# Minibinder against the Lactobacillus acidophilus S-layer protein

Target, the S-layer protein (possibly one domain of it): MGHHHHHHHHHHSSGHIEGRHMATTINASSSAINTNTNAKYDVDVTPSVSAVAANTANNTPAIAGNLTGTISASYNGKTYTANLKADTENATITAAGSTTAVKPAELAAGVAYTVTVNDVSFNFGSENAGKTVTLGSANSNVKFTGTNSDNQTETNVSTLKVKLDQNGVASLTNVSIANVYAINTTDNS

Starting binder: SEKLRRFRRENYKAIRNIIIDLKSKGETDQASQVFDNLAKQLNPERRKIFFSVLAELMKIEFGL

Structure prediction before any mutation:
Amino acid sequence: MGHHHHHHHHHHSSGHIEGRHMATTINASSSAINTNTNAKYDVDVTPSVSAVAANTANNTPAIAGNLTGTISASYNGKTYTANLKADTENATITAAGSTTAVKPAELAAGVAYTVTVNDVSFNFGSENAGKTVTLGSANSNVKFTGTNSDNQTETNVSTLKVKLDQNGVASLTNVSIANVYAINTTDNS
Amino acid sequence: SEKLRRFRRENYKAIRNIIIDLKSKGETDQASQVFDNLAKQLNPERRKIFFSVLAELMKIEFGL
Repeated sequence: MGHHHHHHHHHHSSGHIEGRHMATTINASSSAINTNTNAKYDVDVTPSVSAVAANTANNTPAIAGNLTGTISASYNGKTYTANLKADTENATITAAGSTTAVKPAELAAGVAYTVTVNDVSFNFGSENAGKTVTLGSANSNVKFTGTNSDNQTETNVSTLKVKLDQNGVASLTNVSIANVYAINTTDNS
Repeated sequence: SEKLRRFRRENYKAIRNIIIDLKSKGETDQASQVFDNLAKQLNPERRKIFFSVLAELMKIEFGL
């Protein structure tokens, strides 16, 4: 039975749109608040997830709510990307402080959501088979749920030590991303 | 145009709520990343408006 892994790299440059001026005017005089900055980890997991609010009242045609984005993992200077599917069939959306699932049609602009992406896997390639790596994130909104290298389940942890399988794959029950905000894209044709 | 004015009006409230939420959580240092990521969904015209509104609200909400 043939087994073949291909993983193309997608390099994200830190592109600033015209909003570079705005980013510099945001007075974040406080130090970076990232509870994971002191944690040692081998794999840096980075979400780039966006939400579009539904708008049926003020728009013709109606704007459906949607969730899009990627989850990237950086390991040994290489970047591996898992794309969220359109409609996020493997994701659950909840408002902050709630366990009740929110449908895309219920997404509201300016509201913070937690996105839980189920059955996430990162394929680091067969050259990394059997290695033990620690997953983490510079973004403190990212939590992991899965089986650690000691075969114990950990839930919503900031770092997760995993043993890669014979194909170099880390498989997670989910990745949770807090503070995903929605905006209006009214008439963004 | 009316489309751009409506876009501005609707996103003023949303951006304000996001700023207030980040401030309440002590996470204002994340603001540029949050808004840059959100703005990726917008075309250039709406992106300009979006960041213009953000600049105005940062002055109001943070005294900048």

The three-helix binder lay across target strands bearing Ser50, Tyr181 and Ile183, and neighboring loops that included Ala109, Asn179 and Asp187. All structures were computed, as was every verdict on whether a change strengthened, weakened or maintained binding. Each design mutated the incumbent, the best binder so far, which stayed in place unless a design improved on it.

## The Tyr181 and Ile183 face

Design 1 combined Leu22Ala in helix 1 with Arg47Tyr in helix 3. The old side chains lay against target Tyr181 and Ile17, respectively. Predicted binding was sharply reduced, and no reliable complex emerged. Alanine may have been too small to cover the tyrosine ring, though either mutation could have been responsible.

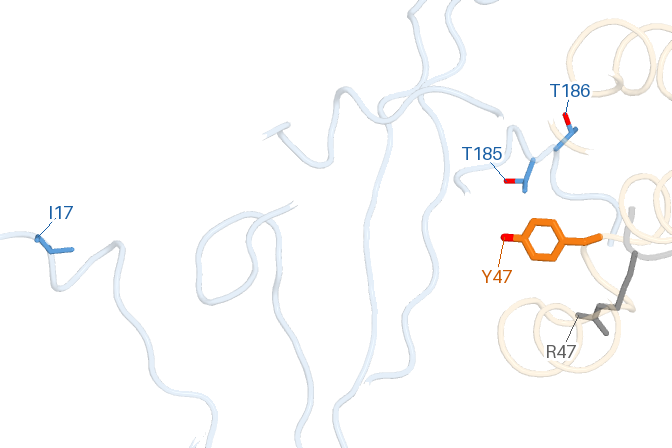
Arg47Tyr with target Ile17, Thr185 and Thr186; close-ups show the old side chain gray, the new one orange and target residues blue. In every panel, a dashed line is a polar contact in that particular model; some don't hold up in repeat predictions, and the text doesn't count them.

Design 2 made Leu38Phe and Gln41Leu in helix 2. Leu38 had contacted target Tyr181 and Ile183, while Gln41 lay on Ser50 and hydrogen-bonded to Ala51 and Asn188. The pair greatly reduced predicted binding, leaving the binder's placement uncertain. Phenylalanine may have fitted poorly, and leucine has no side-chain hydrogen bonds to offer.

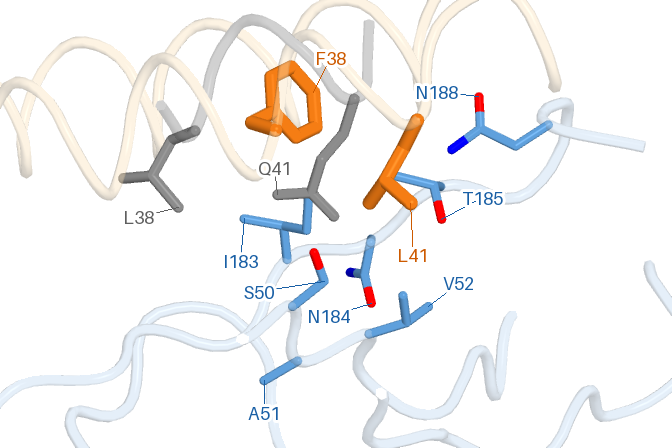
Gln41Leu and Leu38Phe with target Ser50, Ala51, Ile183 and Asn188.

In design 3, Asp21Ala replaced a helix 1 residue that rested on and hydrogen-bonded to target Tyr181, and Asn43Gln a loop residue bonded to target Asn188. Predicted binding was much reduced. No dependable pose remained, perhaps because alanine could not supply the bond to the tyrosine.

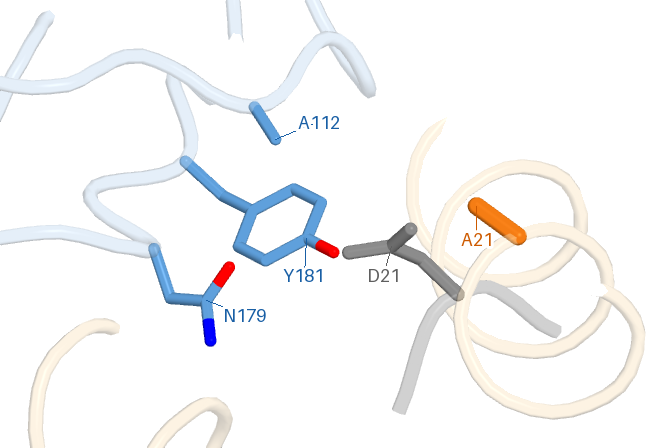
Asp21Ala with target Ala112, Asn179 and Tyr181.

Asp21Glu and Leu38Lys, in design 4, altered two neighbors of target Tyr181. A large reduction in predicted binding followed, with no convincing complex. Burying lysine's charge against hydrophobic side chains would plausibly be costly.

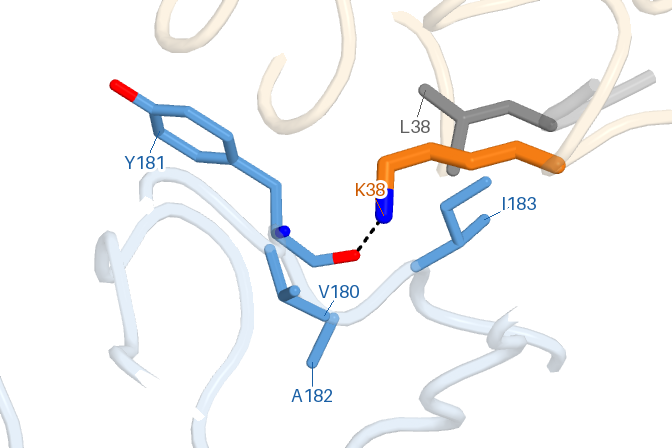
Leu38Lys with target Tyr181, Ala182 and Ile183.

Design 5 paired Asp21Glu, beside target Tyr181, with Phe51Leu, at a helix 3 contact with target Ile17. Predicted binding was heavily reduced and the pose was unresolved. Glutamate keeps aspartate's charge, so its extra length was one suspect, and the lost aromatic ring another.

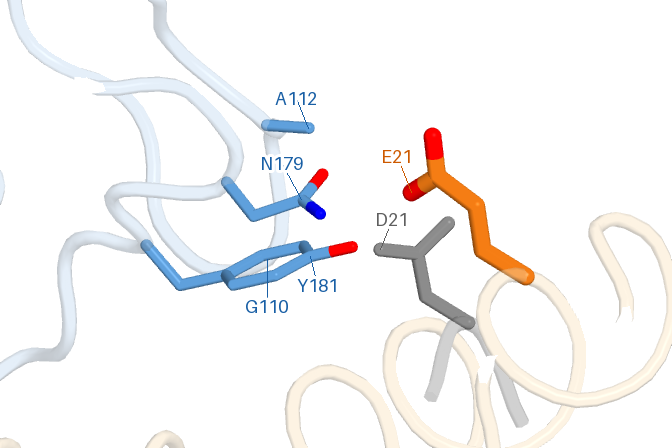
Asp21Glu with target Gly110, Asn179 and Tyr181.

## Helices 2 and 3 and the target's N-terminal stretch

Design 6 introduced Glu27Phe and Ala55Glu. Glu27 had hydrogen-bonded to target Asn179, and Ala55 had grazed target Met22. Predicted binding was essentially unchanged. The binder shifted and neither new residue held a steady contact, suggesting that the Glu27 bond was dispensable in this setting.

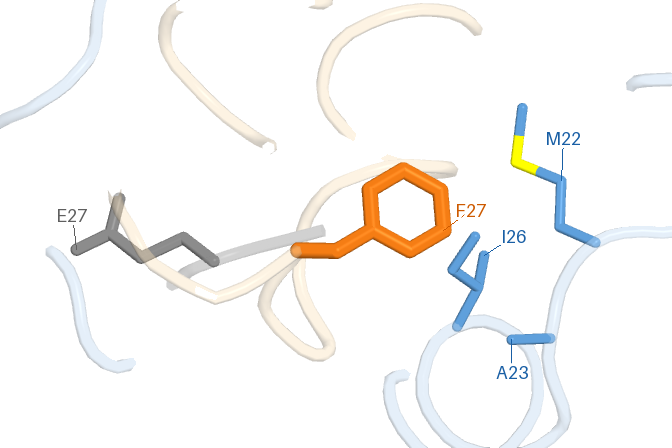
Glu27Phe with target Met22, Ala23 and Ile26, the old binder superimposed on the new pose.

Leu38Met and Phe51Tyr made up design 7, changing the contacts with target Tyr181 and Ile183 and with Ile17, respectively. They reduced predicted binding. Met38 kept both partners, but Tyr51 had no stable contact, and in the shifted pose binder Ala14 and Asn17 left target Ala109 and Gly110. New contacts, including a salt bridge from binder Arg46 to target Asp187, apparently did not compensate.

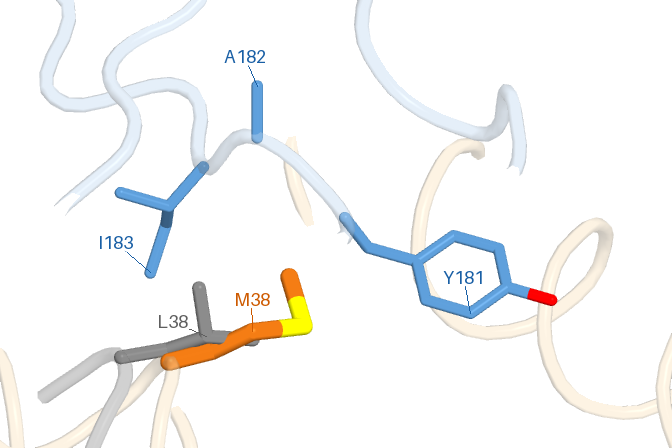
Leu38Met with target Tyr181, Ala182 and Ile183.

Design 8 coupled Asp21Glu, at the bond to target Tyr181, with Ser32Leu, where serine had brushed target Ile26. Predicted binding was strongly reduced. Glu21 still bonded to the tyrosine and Leu32 found no steady partner, but the binder moved, separating its Leu22 from target Tyr181 and its Phe50 from target Ile183. The longer acid may have kept its bond at the expense of nearby packing.

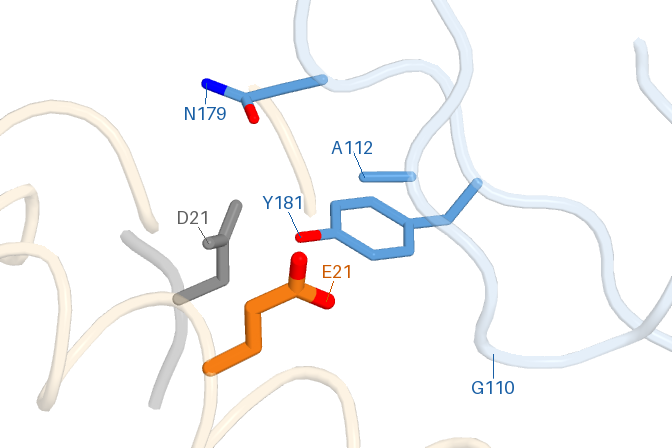
Asp21Glu with target Gly110, Ala112 and Tyr181.

## From Ala109 across the strands to Asp187

Design 9 carried Asn17Arg in helix 1, where asparagine had rested on target Gly110, and Asp36Ser in helix 2, at a position with no steady contact. Predicted binding improved, and both mutations entered the incumbent. Arg17 stayed on Gly110 and added a hydrogen bond to the target's Ala109 backbone, while Ser36 remained unengaged. Arginine's reach was a likely explanation, though it was not tested alone.

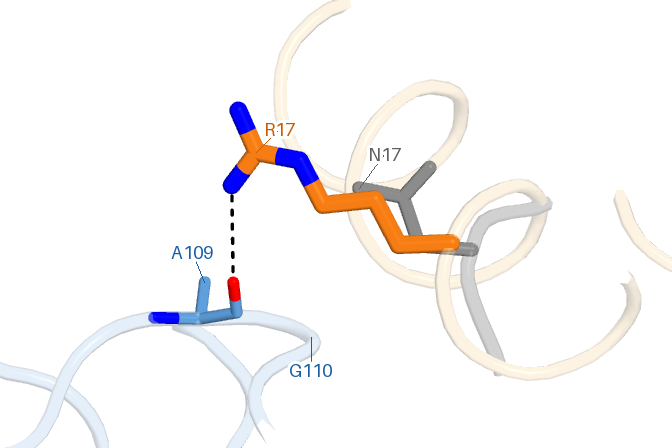
Asn17Arg with target Ala109 and Gly110.

Design 10 tried Leu22Phe and Gln30Glu. Leu22 had lain on target Tyr181, and Gln30 had hydrogen-bonded to target Asn141 and Asn179. The result was greatly reduced predicted binding. Phe22 still met the tyrosine, but the pose moved and Glu30 held neither asparagine. Losing the amide's hydrogen-bond donor or adding bulk at position 22 could have accounted for this.

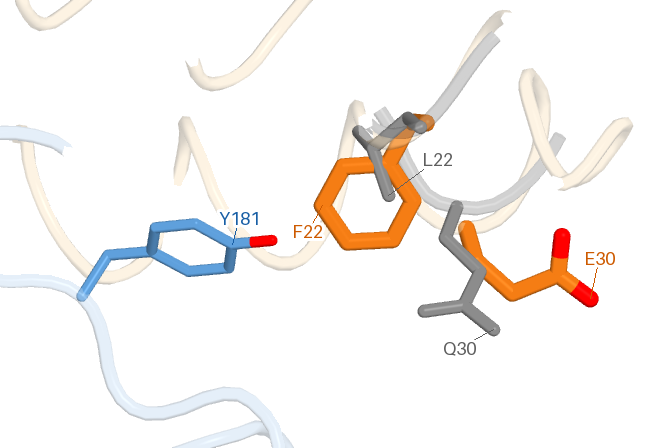
Gln30Glu and Leu22Phe with target Tyr181, the old binder superimposed on the new pose.

Ala14Ser and Ile18Leu came together in design 11. Ala14 had contacted target Ala109, and Ile18 target Gly110 and Tyr181. Predicted binding was severely reduced, with no trustworthy pose. This face of helix 1 may have been sensitive to added polarity or to altered branching.

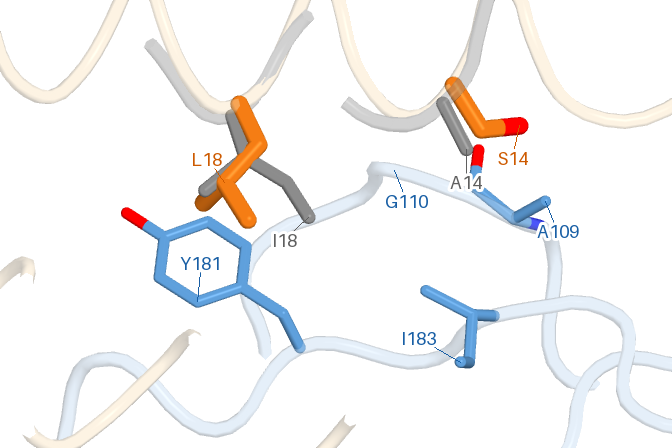
Ala14Ser and Ile18Leu with target Ala109, Gly110 and Tyr181, the variant superimposed on the earlier pose.

Design 12 joined Arg6Lys, at a glancing contact with target Asn58, to Asp21Asn, at the bond to target Tyr181. These reduced predicted binding substantially. Lys6 only skimmed the target, Asn21 scarcely reached the tyrosine, and binder Lys25 lost its bond to target Asn179. Together with the glutamate designs, this suggested that both charge and length mattered at position 21.

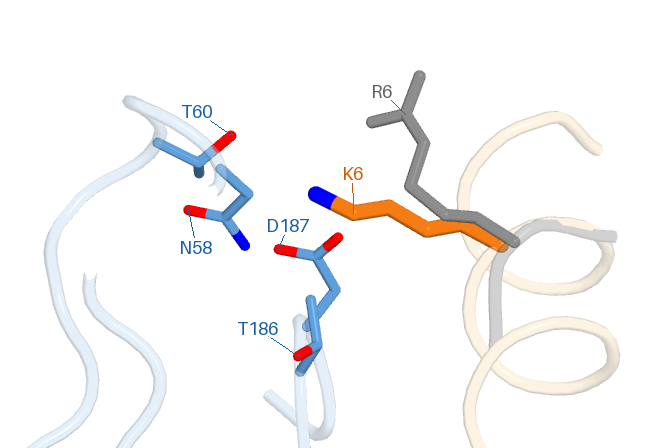
Arg6Lys with target Asn58, Thr186 and Asp187, the old binder superimposed on the new pose.

Design 13 made Glu27Lys, at a bond to target Asn179, and Phe50His, at a helix 3 contact with target Ile183. Predicted binding was markedly reduced, and the binder could not be placed reliably. Since position 27 had tolerated phenylalanine, polar histidine against the isoleucine seemed the likelier cause, although the charge reversal could not be excluded.

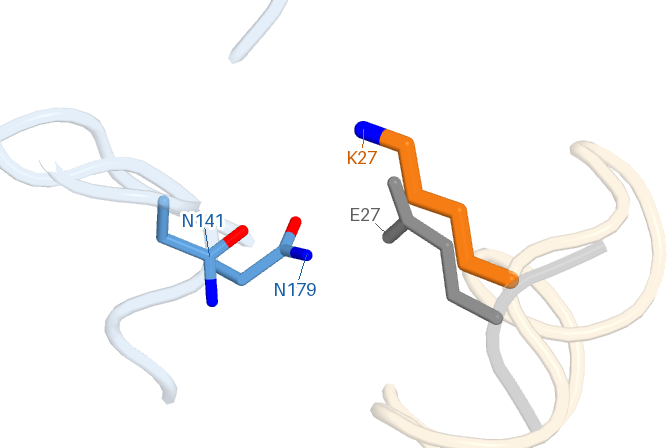
Glu27Lys with target Asn141 and Asn179, the variant superimposed on the earlier pose.

In design 14, Glu10Asn changed a helix 1 residue that by then lacked a steady partner, and Leu38Phe revisited the contact with target Tyr181 and Ile183. Predicted binding was far weaker. Asn10 made only marginal contacts. Phe38 kept both partners, but the pose shifted and binder Leu42 left target Ile183. As with lysine and methionine, the replacement may have fitted this spot less well than leucine.

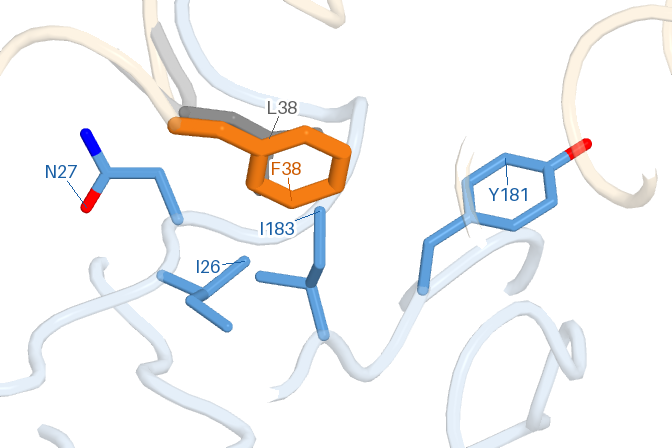
Leu38Phe with target Ile26, Tyr181 and Ile183, the old binder superimposed on the new pose.

## Asn179 and the loop after Ile183

Design 15 brought Phe7Gln and Asn11Leu to helix 1. Phe7 had grazed target Asn184, and Asn11 had hydrogen-bonded to its backbone. The pair improved predicted binding and was carried forward. In a shifted pose, Gln7 lay against target Asp187 and Leu11 against Ile183, which binder Leu42 left. Binder Arg46 now bonded to the target's Asn184 backbone. The gain probably reflected better matching, polar to polar and hydrophobic to hydrophobic.

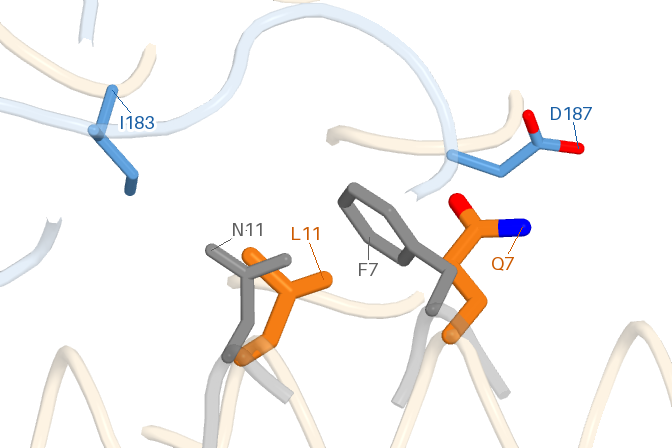
Asn11Leu and Phe7Gln with target Ile183 and Asp187, the old binder superimposed on the new pose.

Design 16 combined Lys25Met, at a hydrogen bond to target Asn179, with Phe35Arg, at a helix 2 position without steady target contact. Predicted binding was drastically reduced, and no credible complex formed. Methionine could not replace lysine's bond, and arginine may have disturbed the binder's own packing.

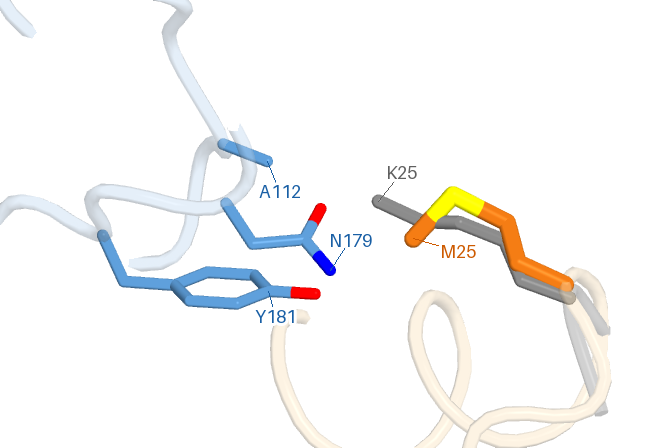
Lys25Met with target Ala112, Asn179 and Tyr181, the variant superimposed on the earlier pose.

Design 17 introduced Glu10Gln, where glutamate had brushed target Asp187, and Ala31Leu, where alanine no longer had a steady partner. Predicted binding improved, making this the incumbent. The pose shifted, and Gln10 hydrogen-bonded to target Asn55 and rested on Asn184. A neutral amide longer than asparagine may have gained that reach while avoiding repulsion from Asp187. Leu31 made no steady target contact, so the contacts did not explain any part it played.

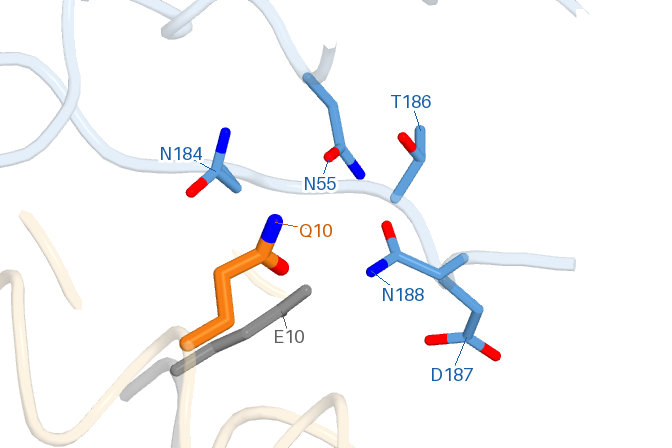
Glu10Gln with target Asn55, Asn184 and Asp187.

## What the site favors

Design 17 was best overall, with a confidently modelled interface and predicted binding greatly improved over the start. It carried Phe7Gln, Glu10Gln, Asn11Leu, Asn17Arg, Ala31Leu and Asp36Ser.

Final binder: SEKLRRQRRQLYKAIRRIIIDLKSKGETDQLSQVFSNLAKQLNPERRKIFFSVLAELMKIEFGL

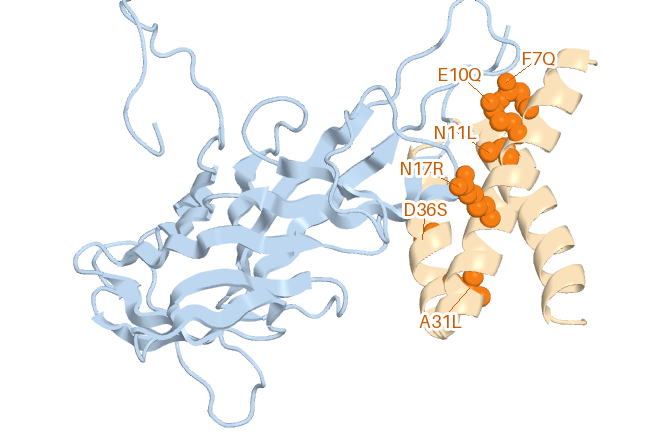
The final complex, with the target pale blue, the binder pale orange and side chains that differ from the start as orange spheres.

The predictions favored hydrophobic cover for target Tyr181 and Ile183, supplied by binder Leu11, Ile18, Leu22, Val34, Leu38 and Phe50, with Asp21 bonding to the tyrosine. Near target Ala109 and Gly110, they favored small Ala14 and long Arg17. Around the polar rim, they favored binder glutamines at 7, 10, 30 and 41, and Lys25 facing target Asn179.

Because mutations came in pairs, individual preferences remained inferences. The predictions argued against replacing binder Asp21 or Leu38 even conservatively, resizing Leu22, putting charge or polarity into the hydrophobic patch, or stripping the hydrogen-bond donors from positions 25, 30 and 41.